Recognition of a DUF1232 domain-containing protein by a helical minibinder

The target is a bacterial DUF1232 domain-containing protein, and the binder is a 71-residue miniprotein. All complexes described here are computer models, and the binding outcomes are predictions drawn from them.

Target sequence: MAQNITIKFALEEDDVAYFRKIFRNARKHAAELEEKEIVGSVQALIERVRKTRKTPHFVREAVRVLEDLLNMLQDEDYDLPKAPRGEVLGALAYFANPHDLIPDQIPGLGFLDDAIMIKILEDEFRQELWGYRQFVKFRSGAEQRPWTQIAKSRLPERLAERRRKIRQDVDRKKKERRFVWW

Starting design: SSNMSEEEKRKLIKEKLKELEKLVKKIAKRGSEKEKKEAKIIFNLALIFVNIYDDPDDIIEVLEILIKYLQ

Co-folded model of the target and the binder:
Amino acid sequence: MAQNITIKFALEEDDVAYFRKIFRNARKHAAELEEKEIVGSVQALIERVRKTRKTPHFVREAVRVLEDLLNMLQDEDYDLPKAPRGEVLGALAYFANPHDLIPDQIPGLGFLDDAIMIKILEDEFRQELWGYRQFVKFRSGAEQRPWTQIAKSRLPERLAERRRKIRQDVDRKKKERRFVWW
Amino acid sequence: SSNMSEEEKRKLIKEKLKELEKLVKKIAKRGSEKEKKEAKIIFNLALIFVNIYDDPDDIIEVLEILIKYLQ
Repeated sequence: MAQNITIKFALEEDDVAYFRKIFRNARKHAAELEEKEIVGSVQALIERVRKTRKTPHFVREAVRVLEDLLNMLQDEDYDLPKAPRGEVLGALAYFANPHDLIPDQIPGLGFLDDAIMIKILEDEFRQELWGYRQFVKFRSGAEQRPWTQIAKSRLPERLAERRRKIRQDVDRKKKERRFVWW
Repeated sequence: SSNMSEEEKRKLIKEKLKELEKLVKKIAKRGSEKEKKEAKIIFNLALIFVNIYDDPDDIIEVLEILIKYLQ
């Protein structure tokens, strides 16, 4: 039986576990990094993908996930609480440390590694991303309505009320979600 | 864009994985050391991608990209 040949292609098939281990290791080192370093690395990845022509759908979706996470961290109207903010930054720390699962000799496939890791991020932060997207939709709708002077003066209060409601919903949904990712 | 059912797409994914595996085995037999290493990495990534992505159309797209690369 050629178990060794199958093993060369299949034994590194605990590679899902390797990717999870890589992700967990990056999170351990996040406390050693400044926020600007983490954000800058994610922005560089987004820009690298944007410079690539003929981007597959899964890559475009991955970029949208990263953009939403960065926008959520930086959105002063949403005012992400300190704890979930730290969780997001810790997870994004993967992109601040150089590593490469695909050797340089396969340069056209480098985004596949990143897309895998971004999918893991999306699943981990599914409820946070949902909440932020709900807030952005609400804000956009409120800004488009015809406003009296009184209604315009109350927009900050309305945003704060919506933000608090969404936070309650997100925290409830996170408690209800069974974490299953492998 | 596809009129295939979800069951039909899962069958196609299985077929594409088999096709990719055959290409990788061929390279393992006749390829340079660099080509063998690349083919192994590509097959491992395909397996990981299939395990973590939900959208079968994305999975099919990736598998087709990888098959074309190894041909």

The binder engages the target mainly through its second and third helices. From helix 2, Leu45, Ile48, Phe49 and Ile52 cover a largely nonpolar target surface that includes Phe19, Phe58, Leu112 and Ile116. In the following loop, binder Tyr53 hydrogen-bonds to the backbone of target Ala115, and binder Asp54 pairs with target Lys119. Helix 3 runs past target His57, Phe58, Leu109 and Ile106. Each mutant is made from, and compared with, the best design so far, called the parent.

(1) I48V/I52K ranks worse than the parent. Binder Ile48 originally lies against target Asp15, Phe19 and Ile116, and binder Ile52 against target Lys119 and Ile120. The mutant has no reliable modeled placement, so its contacts are unknown. A lysine beside target Lys119 may be repelled, although the two replacements cannot be separated here.

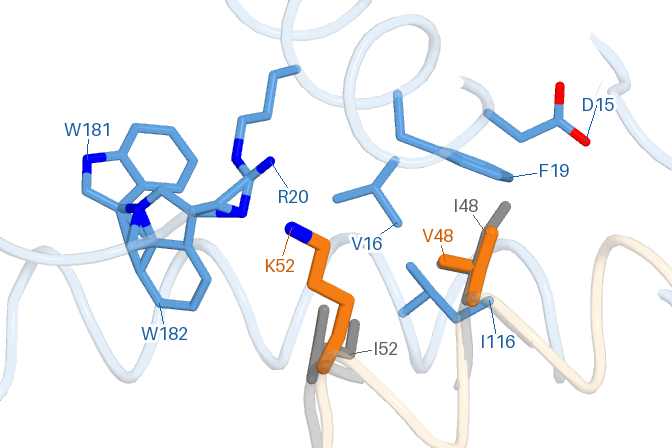
I48V/I52K overlaid on the parent's pose near target Asp15, Phe19 and Ile116, with old side chains gray, new ones orange and target residues blue. Each close-up shows one of several predicted models, with close polar atoms joined by dashes; the description keeps to bonds found in a majority of the models.

(2) With I42F/E61R, computed binding goes down. In the parent, binder Ile42 touches target Ile106 and binder Glu61 touches target Pro56. The mutant's position is uncertain; either the bulkier ring or the reversed charge could be responsible.

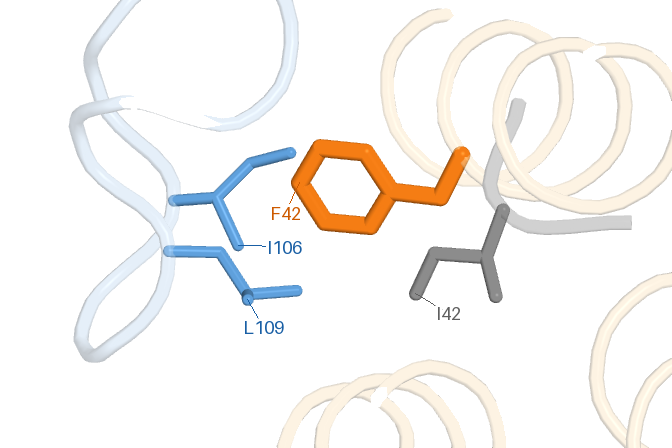
I42F with target Ile106 and Leu109.

(3) I41S/D58Y underperforms in silico. Binder Ile41 only grazes target Leu101, but binder Asp58 hydrogen-bonds to target His57 and rests against Phe58. No dependable pose emerges. Exchanging the small carboxylate for a large ring may disrupt that bond, though the serine could also contribute.

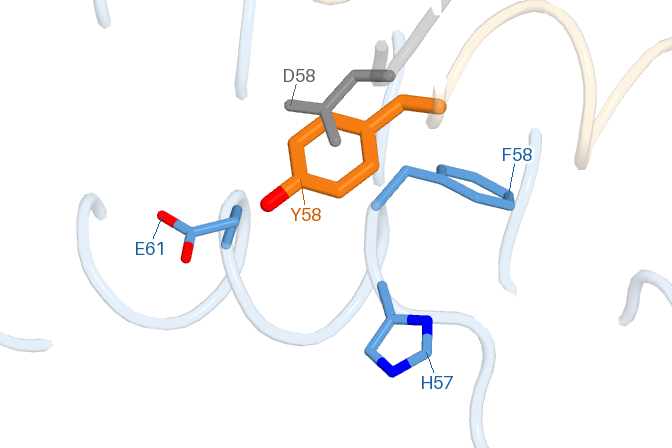
D58Y with target His57, Phe58 and Glu61.

(4) I52N/D58Y ranks far worse. Again the binding mode is unresolved. Besides altering the partner of target His57, this mutant puts a polar amide where binder Ile52 meets target Lys119 and Ile120. Together with mutant 1, it suggests that position 52 prefers a nonpolar side chain, without isolating the effect.

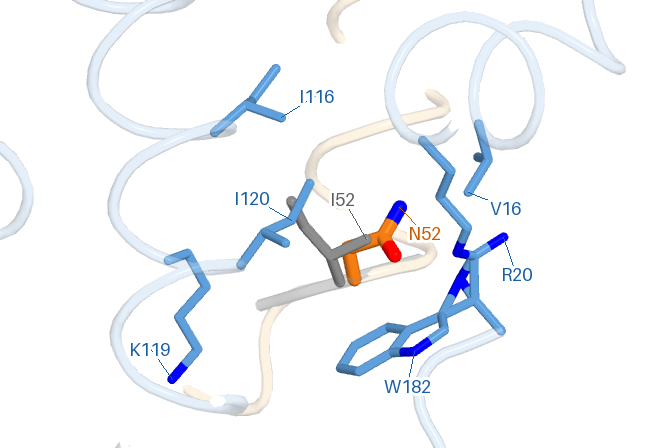
I52N overlaid on the parent's pose near target Ile116, Lys119 and Ile120.

(5) Computed binding falls sharply for L45V/L66K. The parent's Leu45 reaches target Phe19, Ile102 and Ile116, while its Leu66 covers target Leu109. The model cannot place the mutant with confidence. Valine may be too short at 45, and lysine at 66 would bring a charge to a nonpolar contact.

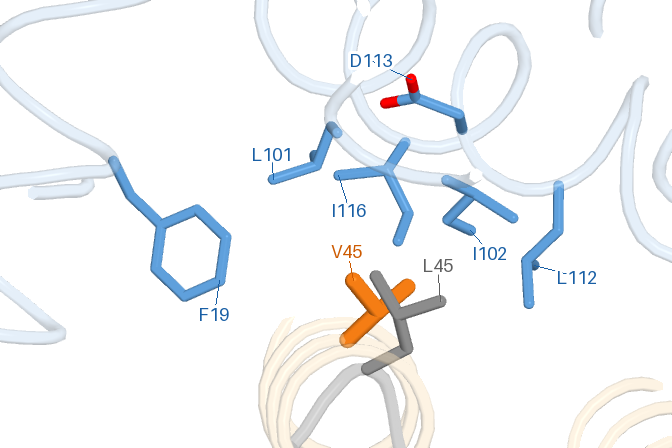
L45V among target Phe19, Ile102, Leu112, Asp113 and Ile116.

(6) N51E/D54L ranks worse. Binder position 51 has no persistent target contact as either residue. At 54, leucine gives up the salt bridge to target Lys119 and merely brushes target Arg126; binder Ile48 also loses target Phe19. The missing charge pair is a plausible cause.

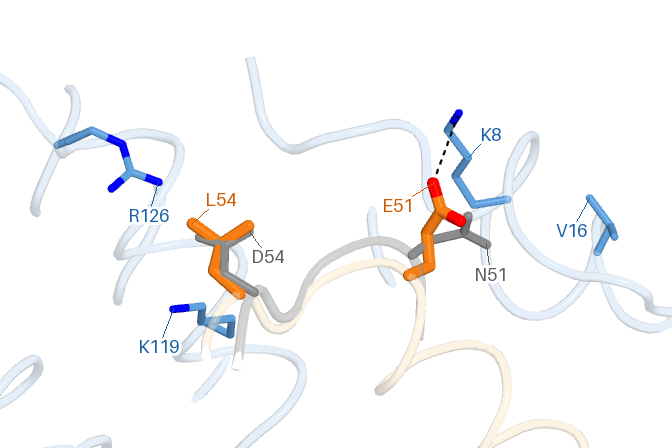
N51E/D54L with target Lys8, Val16, Lys119 and Arg126.

(7) I48V/Y53F outperforms the parent in silico and takes its place. Lacking the hydroxyl, binder Phe53 makes no hydrogen bond to target Ala115, but it keeps the contacts with Phe58, Ala115 and Lys119 and adds Ile116. Binder Val48 retains target Asp15 and Phe19 while releasing Ile116, and binder Glu61 leaves target Pro56. A wholly nonpolar ring may fit this site better, although the gain belongs to the pair. The result also points to I52K as the likelier liability in mutant 1.

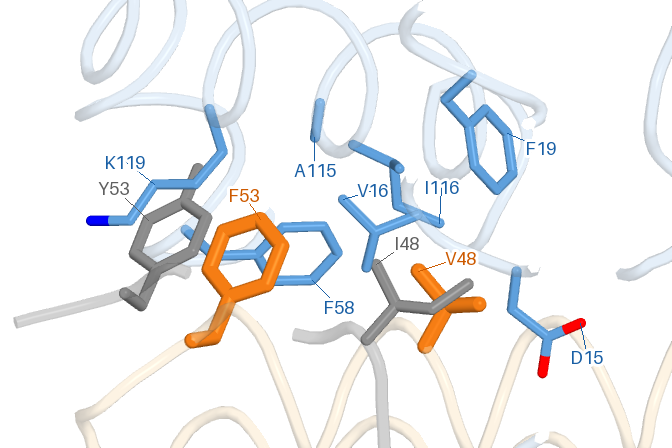
I48V/Y53F with target Asp15, Phe19, Phe58, Ala115, Ile116 and Lys119.

(8) F49Y/F53V underperforms by a wide margin in silico. The parent's Phe49 and Phe53 both meet target Phe58, with Phe49 also touching target Leu112. The mutant finds no trustworthy pose. It adds a hydroxyl to one ring and removes the other, and either change could spoil this nonpolar cluster.

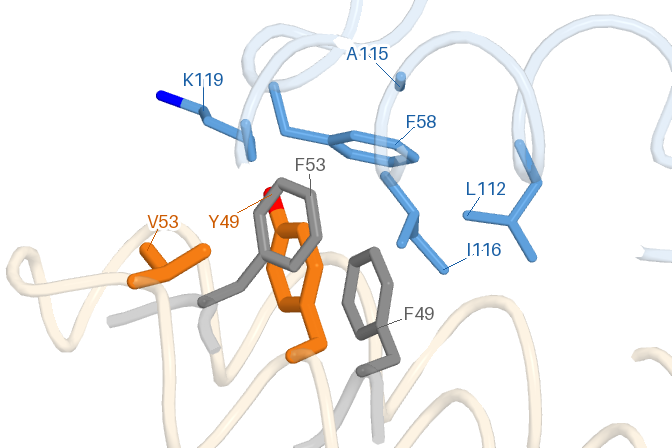
F49Y/F53V with target Phe58, Leu112, Ala115, Ile116 and Lys119.

(9) F49I/V62Y also ranks far worse. Binder Val62 normally sits against target Phe58 and Leu109, and so shares Phe58 with binder Phe49. With the mutant's placement in doubt, one can only infer that isoleucine fills the ring's space poorly or that tyrosine crowds position 62.

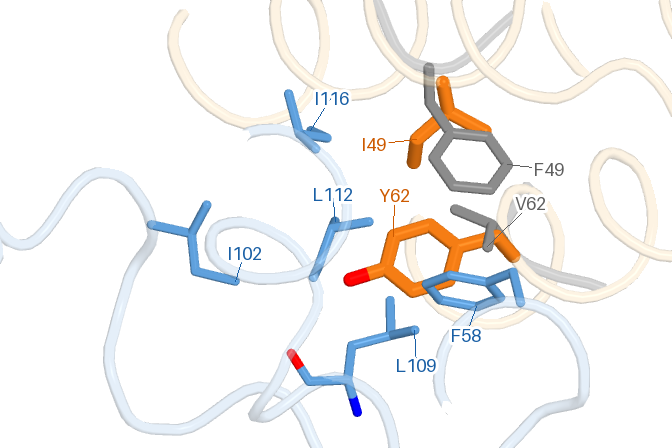
F49I/V62Y overlaid on the parent's pose near target Phe58, Leu109 and Leu112.

(10) With N44R/L45K, computed binding goes up greatly, and this mutant becomes the parent. Binder Asn44 has no lasting target contact, whereas Arg44 forms a salt bridge with target Asp15. Binder Lys45 trades leucine's contacts with target Phe19 and Ile102 for Leu112 and a salt bridge with Asp113. Binder Ile41 now reaches target Ile102, while binder Glu38 leaves target Pro103. Two acidic groups bordering the nonpolar surface thus gain partners, which probably explains the joint improvement. Unlike the valine of mutant 5, lysine is long enough to lay its methylenes against a leucine and deliver a charge beyond it.

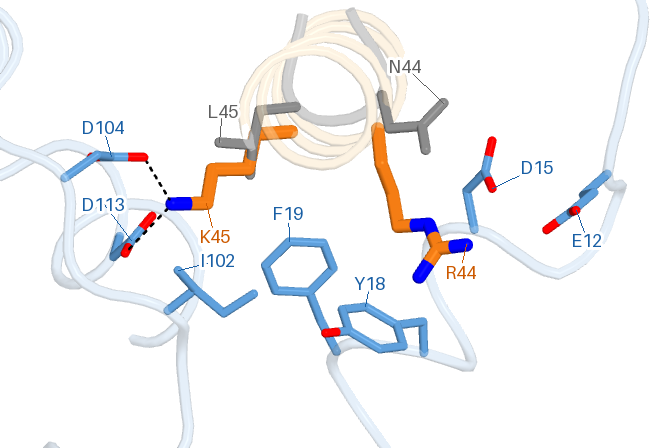
N44R/L45K with target Asp15, Phe19, Ile102 and Asp113.

(11) V48L/P56S ranks worse than this new parent. The parent's Val48 contacts target Asp15, Phe19 and, once more, Ile116. Leucine keeps Ile116 and gains Leu11 but loses the other two, suggesting that a β-branched residue fits better. Binder position 56 makes no regular target contact in either form, though removing proline could affect helix 3.

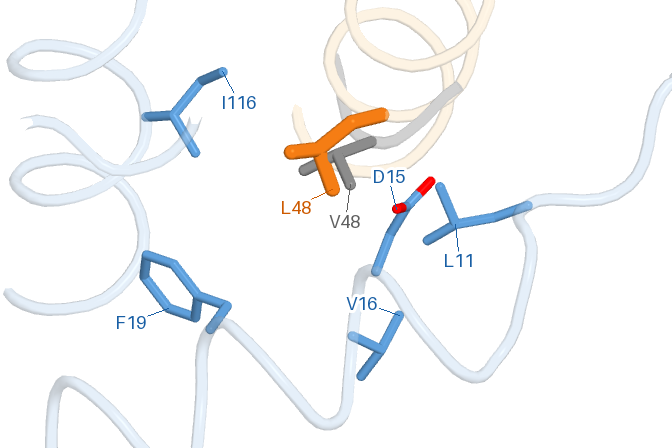
V48L with target Leu11, Asp15, Phe19 and Ile116.

(12) Computed binding declines with E38V/D55E. Binder Glu38 and Asp55 only skim target Asp104 and His57, respectively, and neither replacement holds a contact. Elsewhere, binder Glu21 loses target Phe9 and binder Lys45 loses target Leu112. The local contacts offer little explanation.

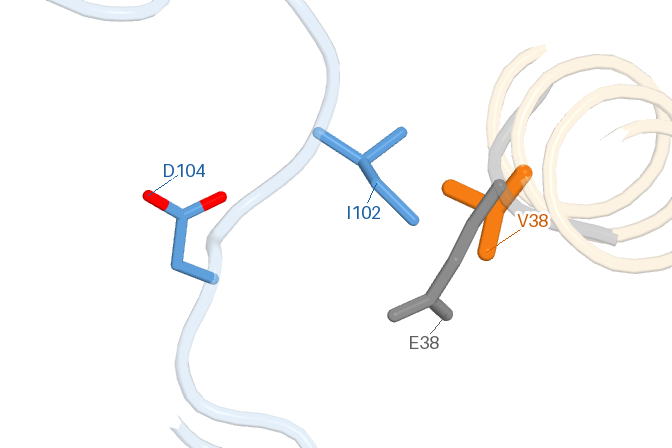
E38V with target Ile102 and Asp104.

(13) I42G/D54K ranks far worse. Glycine loses binder Ile42's contact with target Ile106 and scarcely reaches Leu109 and Leu112. Binder Asp54, by now only lightly touching target Lys119, becomes a lysine with no stable partner. The binder shifts: its Glu61 regains target Pro56, but its Phe53 loses target Phe58 and its Val62 loses target Leu109. Lost packing, a more flexible helix and repulsion from Lys119 are all possible causes.

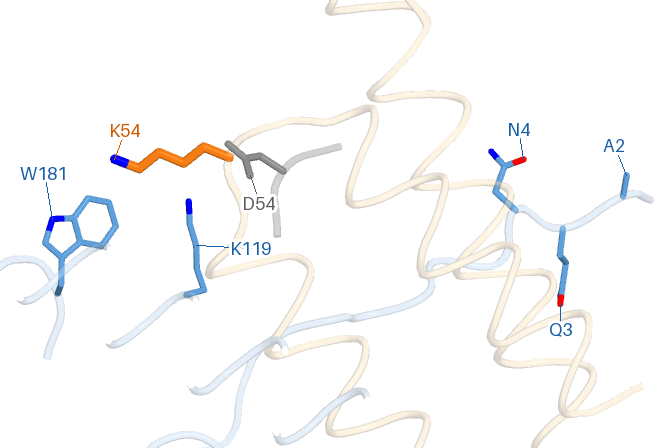
D54K with target Gln3, Asn4, Lys119 and Trp181.

(14) For F49L/F53L, computed binding drops steeply. Binder Leu49 moves from target Phe58 and Leu112 to Ala115 and Ile116, and binder Leu53 keeps only target Lys119. In the altered pose, the binder gains contacts around target Asp104 and Ile106 but loses others with Phe9, Ile102 and Leu112. Neither leucine touches target Phe58, which suggests that ring shape matters beyond hydrophobicity.

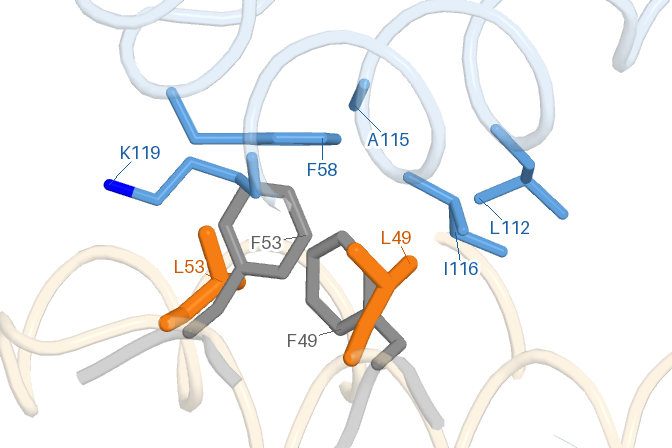
F49L/F53L with target Phe58, Leu112, Ala115, Ile116 and Lys119.

(15) I42H/F53E strongly underperforms in silico. Binder His42 meets target Leu109 instead of Ile106. Binder Glu53 forms a salt bridge with target Lys119 but abandons Phe58, Ala115 and Ile116. Smaller rearrangements include a new hydrogen bond from binder Glu61 to the backbone of target His57, and lost contacts with target Ile102 and Leu112. The added polar interactions apparently cannot repay the nonpolar packing surrendered.

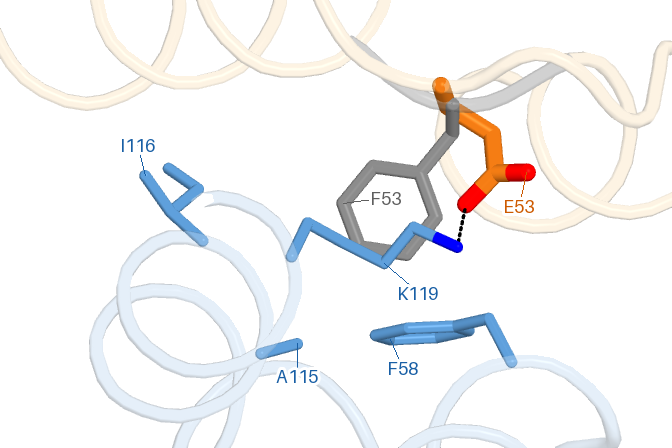
F53E with target Phe58, Ala115, Ile116 and Lys119.

The best design is mutant 10, which carries N44R/L45K/I48V/Y53F. It ranks far better than the starting design, and its interface is modeled with confidence.

Final design: SSNMSEEEKRKLIKEKLKELEKLVKKIAKRGSEKEKKEAKIIFRKALVFVNIFDDPDDIIEVLEILIKYLQ

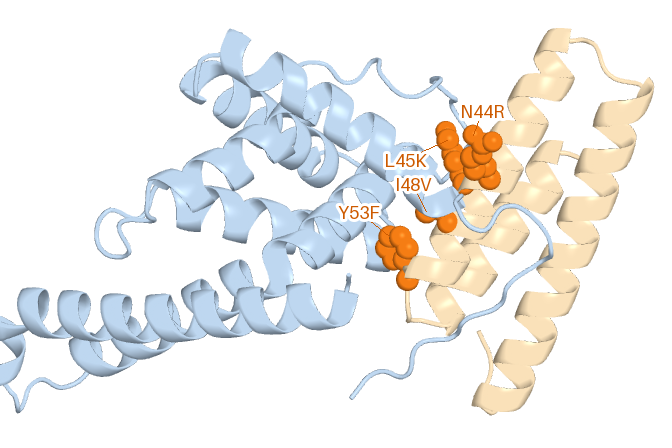
The final complex, with the target pale blue, the binder pale orange and the side chains that differ from the start shown as orange spheres.

The predictions favor a nonpolar center flanked by well-placed charges, with the caveat that every replacement is tested as part of a pair. At the center, binder Phe49 and Phe53 engage target Phe58 and the helix bearing Leu112, Ala115 and Ile116, supported by a compact β-branched residue at 48 and isoleucine at 52. Long cationic side chains at binder positions 44 and 45 complement target Asp15 and Asp113. Binder Asp58 hydrogen-bonds to target His57, and aspartate remains the preferred residue at binder position 54, near target Lys119. Binder Ile41, Ile42, Val62, Ile65, Leu66 and Tyr69 cover the target loop from Ile102 to Leu109, while helix 1 and Leu47 meet target Phe9.

The predictions disfavor removing either central ring, placing polar residues at binder positions 52 or 66, adding bulky rings at 42, 58 or 62, and setting a lysine near target Lys119. A new salt bridge looks most useful when the side chain also preserves nonpolar contact with the target.